Substitutions at a nanobody interface with a Bacillota nucleotidyltransferase domain

The site on this target, a polymerase beta nucleotidyltransferase domain-containing protein from Bacillota, posed a problem of mixed chemistry. Hydrophobic side chains lay beside aspartates and small polar residues, so a binder had to cover nonpolar surface without stranding groups that need water or a hydrogen-bond partner.

Target sequence: MNFGLKDEDLDELNNLFGRYPEVEKVIIFGSRAMGNYKKGSDVDLAITGKEVTQETINQINYWLNEESSMPYFFDVIQYEQISNESLKQHIEENGYSLPLY

Starting nanobody: QVQLVESGGGSVQAGGSLRLSCAASGNISSIFTLGWFRQAPGKEREGVAALLIPTGTTYYADSVKGRFTVSLDNAKNTVYLQMNSLKPEDTALYYCAAALFPLSFAWSAGGFYDYWGQGTQVTVSA

Computed backbone of the complex, before any changes:
């Protein structure tokens, strides 16, 4: 399952996340994980890791949305900071871990 | 904490227009979705419109597309719902809601919203 992403997109994500050893998992969720995405759908990512910081999240958001040539808008959140129980449940029930190197 | 205060409700004849306002205050930098919901007596609350921050992407229920417009005034931290061509079926208590995540996948699902206003009544007579 590729979530409407190209192999090149998945490779770029792996290269980015490989620069952050504090990232333990990257979970794709939302419409792309549910399979009901549209051409313009955001890519929703939840990042886990006990050493992940707000700076980690800010840098990843910046790279994905400002530096990358990928034609998507990315919504990146730290899983451990989610307070909304419906969002947590959605990620747990519908999310998929992306393979990281 | 975020506080949301709706205003602009009232009574109009079918075919009329109203503009609802929702002023946001408190920790507003954490808001990524602003939504409008409505609930008619004896019915479940339903999503009407939503706006994502910072992209400005909007969503509408099919029943209001072309008649309702959601917009944001960043300087006033106020989201608006312009309601044109109102029908008796639009009669409801209208709520403003805010979420701490961009809810593109779930904009109409109230459980994903973290803060709610008290509601403002809209009544459309035949």

Residues are numbered sequentially along each chain, without an antibody numbering scheme. Every structure and effect described here came from computational prediction, and none was measured.

The starting nanobody bound in the model through CDR3. Its F101 lay against target F29, D44, D75, I77 and L87, P102 against D75, and F105 against F29, G30, S31, M34 and H90. Binder F112 covered target S86, L87 and H90. The backbones of G111 and F112 and residue D114 hydrogen-bonded to target N84, and G111 also bonded to S86. All substitutions were in the binder, each mutant being built on and compared with the best design so far.

1. F101→N/F112→S made the modelled interaction much weaker. No reliable binding pose remained. Both rings had touched target L87, and small polar side chains would be expected to cover this hydrophobic surface poorly.

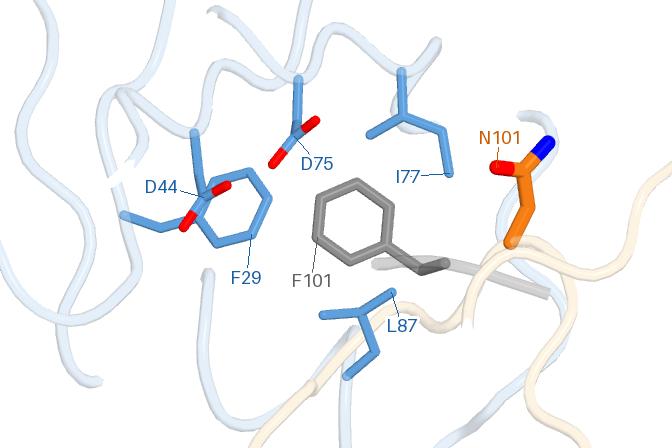
F101→N overlaid on the earlier pose near target F29, I77 and L87, with the old side chain gray, the new one orange and target residues blue. Throughout, dashed lines are the polar contacts of just the one model drawn; some don't hold up in repeat predictions, and the text doesn't count them.

2. F101→N/S104→V was predicted to be very harmful. The complex could not be modelled with confidence. Binder S104 had only grazed target D42, so the lost ring at 101 was the likelier cause, although it was not tested alone.

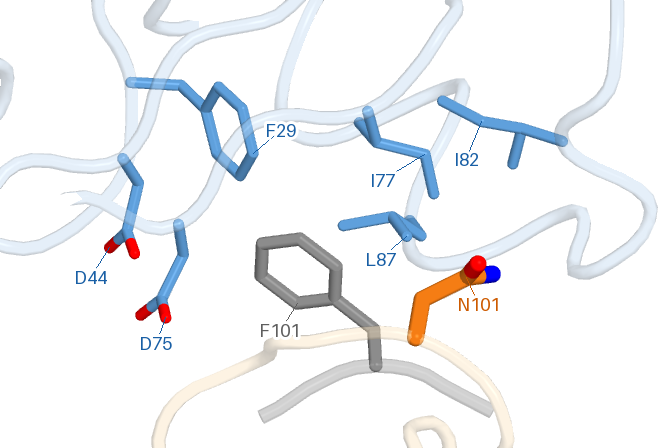
F101→N overlaid on the earlier pose near target F29, I77, I82 and L87.

3. For L100→D/F101→I/S104→T, the predicted effect was strongly negative. The binder's placement became uncertain. Isoleucine kept position 101 hydrophobic but lacked the ring's broad face, while aspartate at 100, previously without a steady contact, may have brought unwelcome charge near an acidic site.

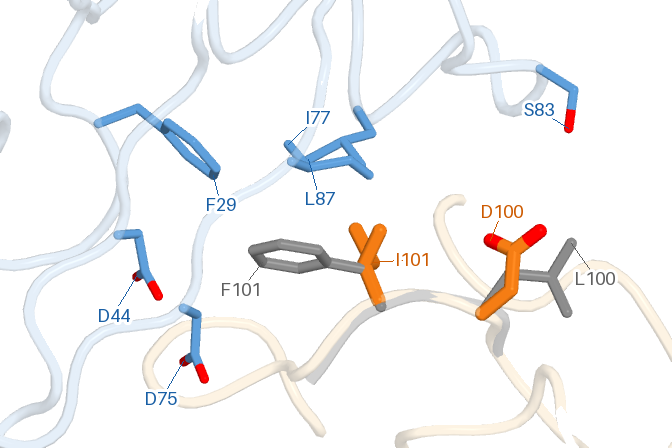
F101→I and L100→D overlaid on the earlier pose near target D44, D75, I77 and S83.

4. L100→W/P102→T greatly weakened the modelled interaction. No dependable pose emerged. Binder P102 had rested on target D75, and losing its rigidity while enlarging residue 100 may have reshaped CDR3.

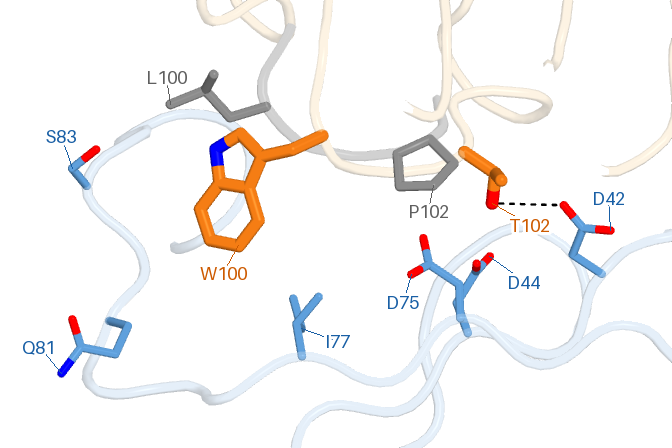
P102→T and L100→W near target D42, D75, I77 and Q81.

5. Y113→N/D114→N was predicted to do severe harm. The model found no convincing complex. Binder Y113 had scarcely reached target N84, whereas D114 had hydrogen-bonded to it. Asparagine can also form such bonds, so the contacts did not fully explain the loss.

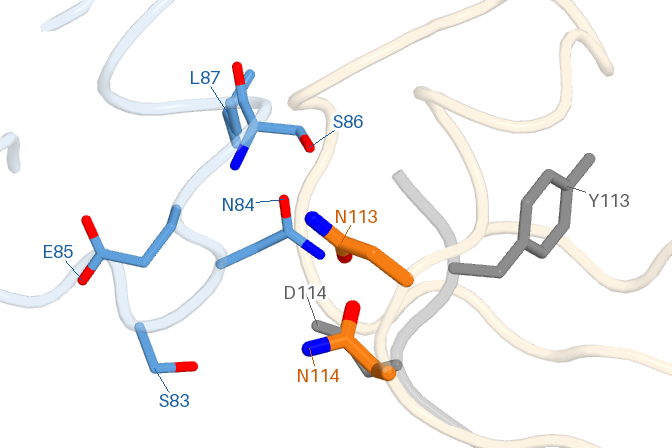
D114→N and Y113→N overlaid on the earlier pose near target S83, N84 and S86.

6. With T55→R/G111→N, the modelled interaction became stronger. In CDR2, threonine had only brushed target F73, whereas arginine lay against that ring and formed a salt bridge with target D42, as suits a long cationic side chain. Binder N111 kept the backbone bonds to target N84 and S86 and added packing and another hydrogen bond at S86. Either substitution could have contributed, and both were carried forward.

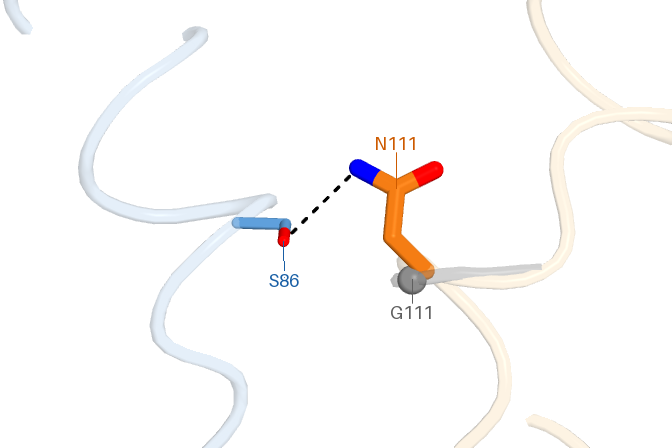
G111→N beside target S86.

7. The predicted effect of R55→S/S104→A was negative and large. The pose was no longer reliable. Serine was presumably too short to replace the arginine's salt bridge to target D42, and alanine removed a hydroxyl lying close to target D42, D44 and D75.

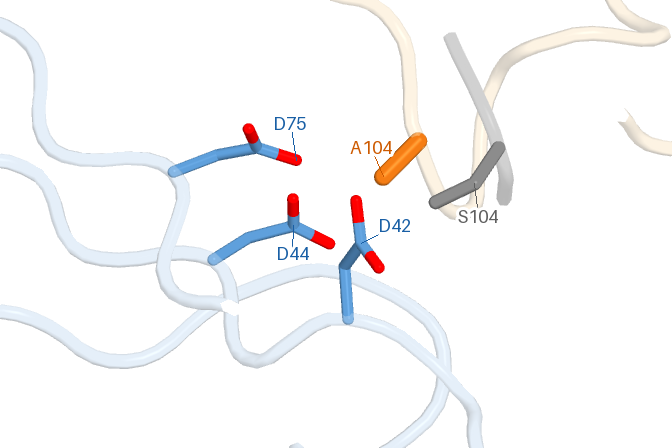
S104→A near target D42, D44 and D75.

8. L52→T/P102→T/F112→T left the modelled interaction far weaker. No binding mode could be trusted. Binder L52 had made no steady contact, which pointed to the proline on target D75 or the ring spanning target S86, L87 and H90 as the costlier loss.

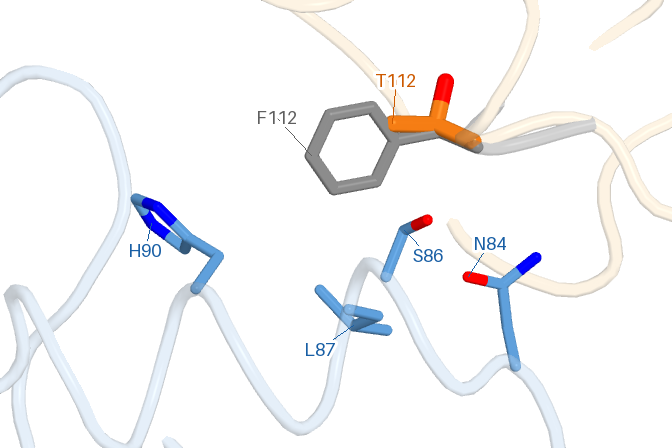
F112→T overlaid on the earlier pose near target N84, S86, L87 and H90.

9. R55→P/P102→N/W107→F was predicted to be highly harmful. The binder had no settled position. Proline could not supply the charge that had paired with target D42, and it may have distorted CDR2. The parts played by binder 102, formerly on target D75, and by 107, without a steady contact, could not be separated.

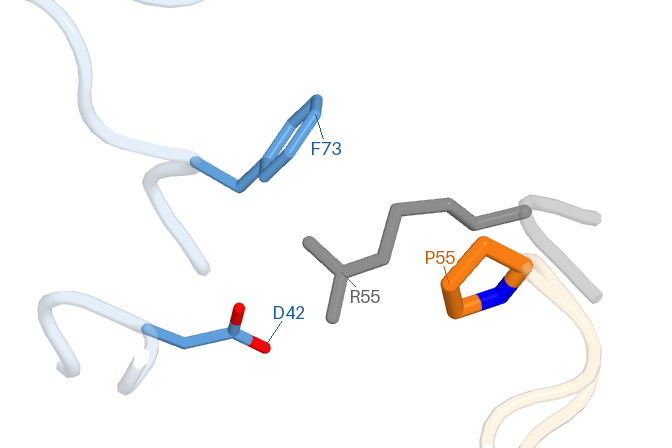
R55→P near target D42 and F73.

10. F105→L/N111→A had a strongly negative predicted effect. The resulting pose was uncertain. Leucine may have been unable to match the flat ring's coverage of target F29, G30, S31 and H90, and alanine lacked an amide to offer target S86.

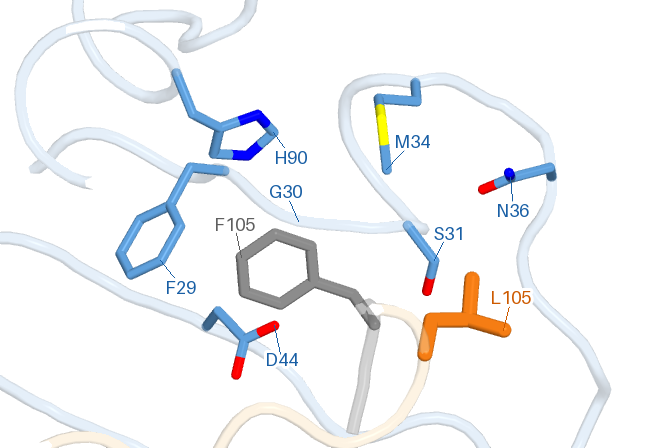
F105→L overlaid on the earlier pose near target F29, G30, S31 and H90.

11. Under F101→P/N111→H/Y113→K, the modelled interaction weakened sharply. No credible complex was obtained. Proline removed the ring from target F29, I77 and L87 and constrained the backbone, a plausible cause, although both other substitutions lay beside target N84.

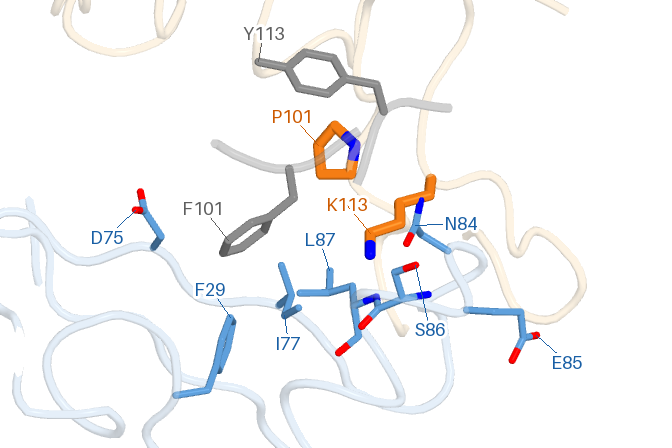
F101→P and Y113→K overlaid on the earlier pose near target F29, I77, N84 and L87.

12. I28→T/R55→T was predicted to be harmful. Binder position 28, in CDR1, had no steady contact before or after, while the restored threonine at 55 lost both target D42 and F73. Since N111 was still present, this suggested that the arginine had contributed to the earlier gain.

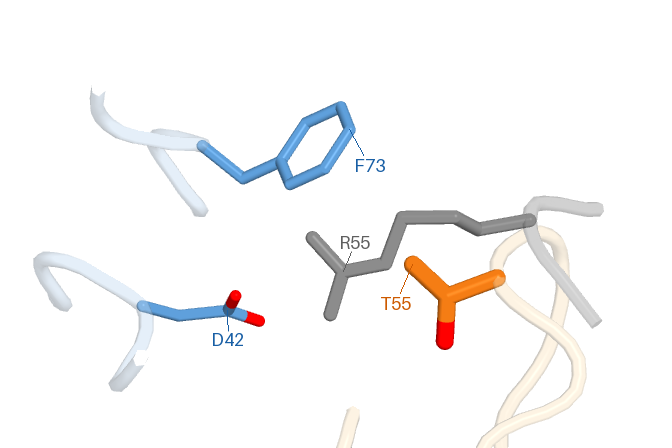
R55→T near target D42 and F73.

13. R55→L/F105→H/D114→N produced a much weaker modelled interaction. The pose became unreliable. The mutant gave up the salt bridge to target D42, put a more polar ring where phenylalanine had met target F29 and H90, and neutralised a partner of target N84. Any of these might have mattered.

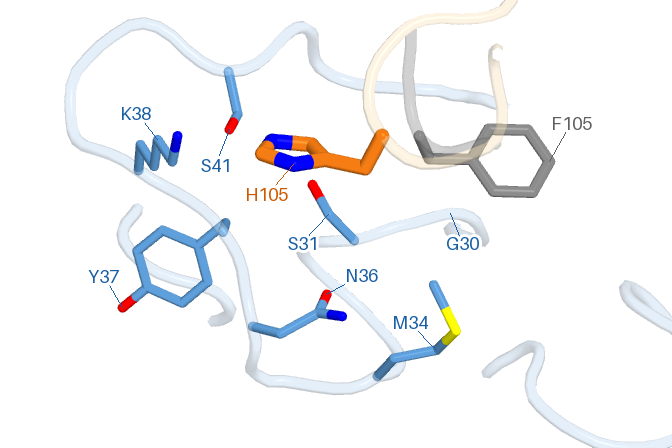
F105→H overlaid on the earlier pose near target G30, S31 and M34.

14. For F101→W/P102→N/N111→P, the predicted effect was positive. Tryptophan kept target I77 and L87 and exchanged F29, D44 and D75 for Q81 and I82, perhaps a better setting for a ring than the aspartates. Binder N102 stayed against target D75 and gained a hydrogen bond to D42, so asparagine was tolerated here despite the result for mutant 9. Binder P111 gave up the extra contacts with target S86 but kept the backbone bonds to N84 and S86. All three entered the best design so far, with none isolated as the cause.

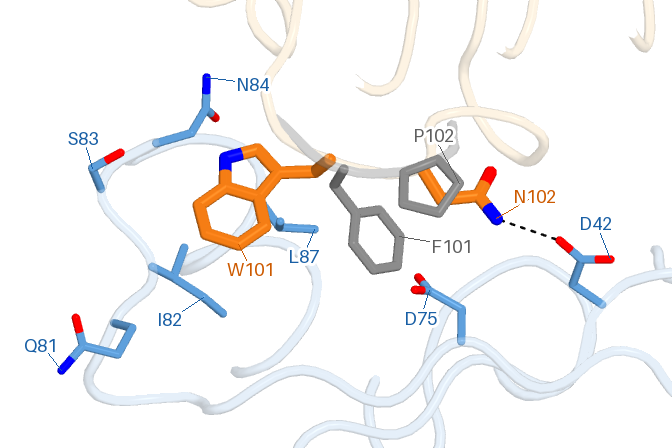
F101→W and P102→N near target D42, D75, Q81, I82 and L87.

15. R55→I/W101→F was predicted to be markedly harmful. Isoleucine lost target D42 and F73, and the smaller ring kept target I77, I82 and L87 but no longer reached Q81. The unchanged binder P111 also lost its backbone bond to target S86, suggesting that the disturbance spread along the loop.

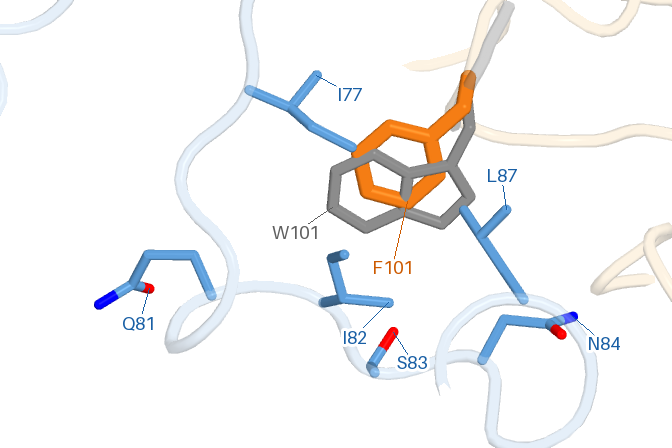
W101→F near target I77, Q81, I82 and L87.

16. I28→T/A106→G/P111→G substantially weakened the modelled interaction. Binder 28 and 106 had no steady contacts in either form, and G111 held target N84 but lost S86. Glycine had made both bonds in the starting design, so the fault may have been the combined flexibility of two new glycines in this altered loop.

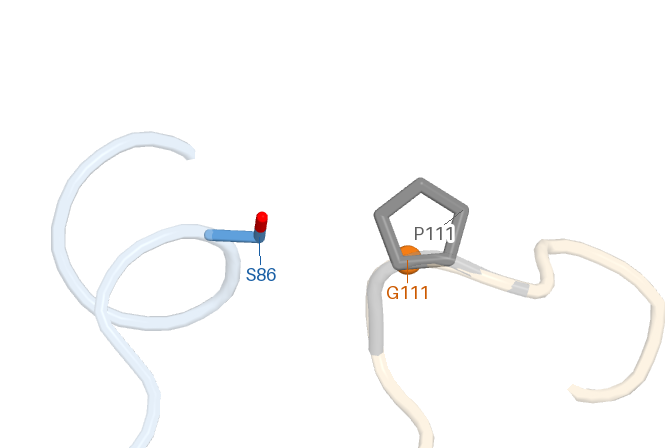
P111→G beside target S86.

17. F32→K/A99→G was predicted to be helpful. Binder F32, in CDR1, had only grazed target D75, and neither new residue made a steady contact, so the contacts did not explain the gain. Long-range attraction between lysine and the acidic site, or an adjustment at the base of CDR3, was possible. Both substitutions were retained.

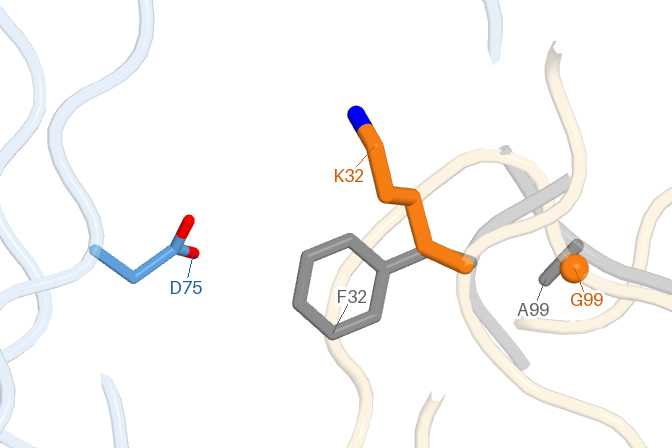
F32→K and A99→G with target D75.

18. The predicted effect of L100→M/F105→L was heavily negative. The model could not place the binder reliably. Binder L100 had lightly touched target S83, whereas F105 had covered target F29, G30, S31, L87 and H90. As in mutant 10, leucine seemed a poor substitute for that ring.

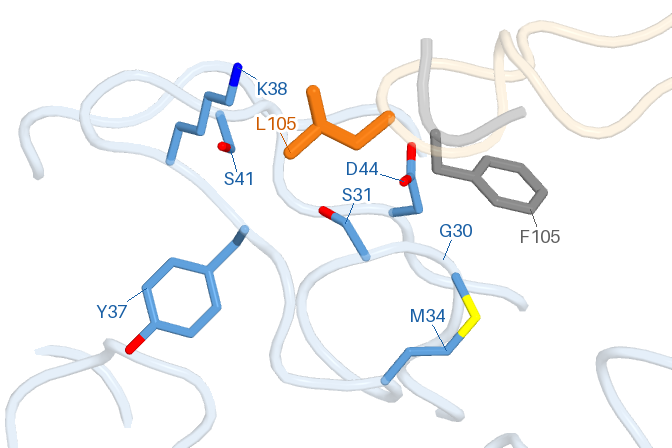
F105→L near target G30, S31, M34 and D44.

19. W101→L/F105→Q made the modelled interaction far weaker. No trustworthy pose survived. Both rings had met target L87, and a smaller aliphatic residue and a flexible amide probably could not cover the surface from target I77 and I82 across to F29 and H90.

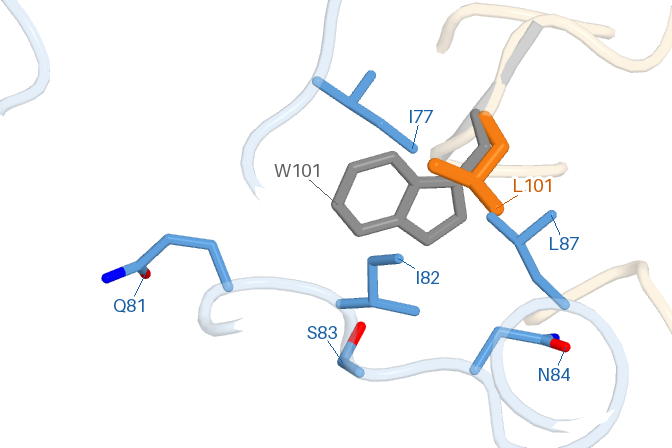
W101→L overlaid on the earlier pose near target I77, Q81, I82 and L87.

The best design overall was mutant 17, which differed from the start by F32→K/T55→R/A99→G/F101→W/P102→N/G111→P. Its predicted interaction was much stronger than the starting one, and its interface was modelled with confidence.

Final nanobody: QVQLVESGGGSVQAGGSLRLSCAASGNISSIKTLGWFRQAPGKEREGVAALLIPRGTTYYADSVKGRFTVSLDNAKNTVYLQMNSLKPEDTALYYCAAGLWNLSFAWSAGPFYDYWGQGTQVTVSA

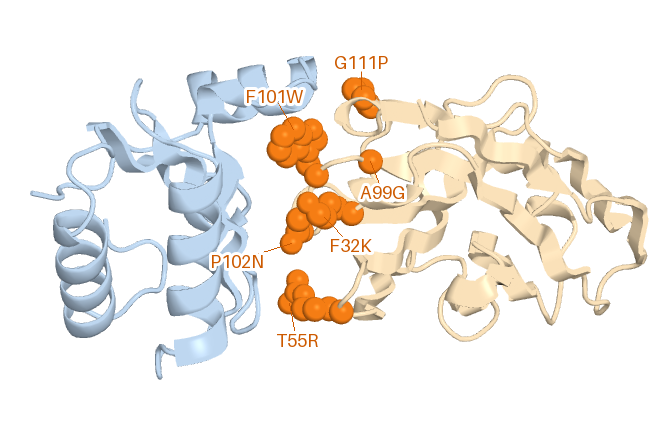
The final complex, with the target pale blue, the binder pale orange and side chains that differ from the start as orange spheres.

Because substitutions were always tested together, the preferences of individual positions remained inferences. The predictions favored three aromatic binder residues around target L87: tryptophan at 101, reaching target I77, Q81 and I82, phenylalanine at 105 over F29, G30, S31 and H90, and phenylalanine at 112 against S86 and H90. They favored a long cation at binder 55 to pair with target D42 and lie on F73, with small hydrogen-bond donors, asparagine at 102 and serine at 104, also serving D42. At target N84 and S86, they favored preserving the backbone bonds from binder 111 and 112, with proline at 111 in the final loop, and the bond from aspartate 114 to N84. They disfavored combinations that replaced any of the three rings with an aliphatic or polar side chain, removed the arginine once it was in place, or introduced glycine at both 106 and 111.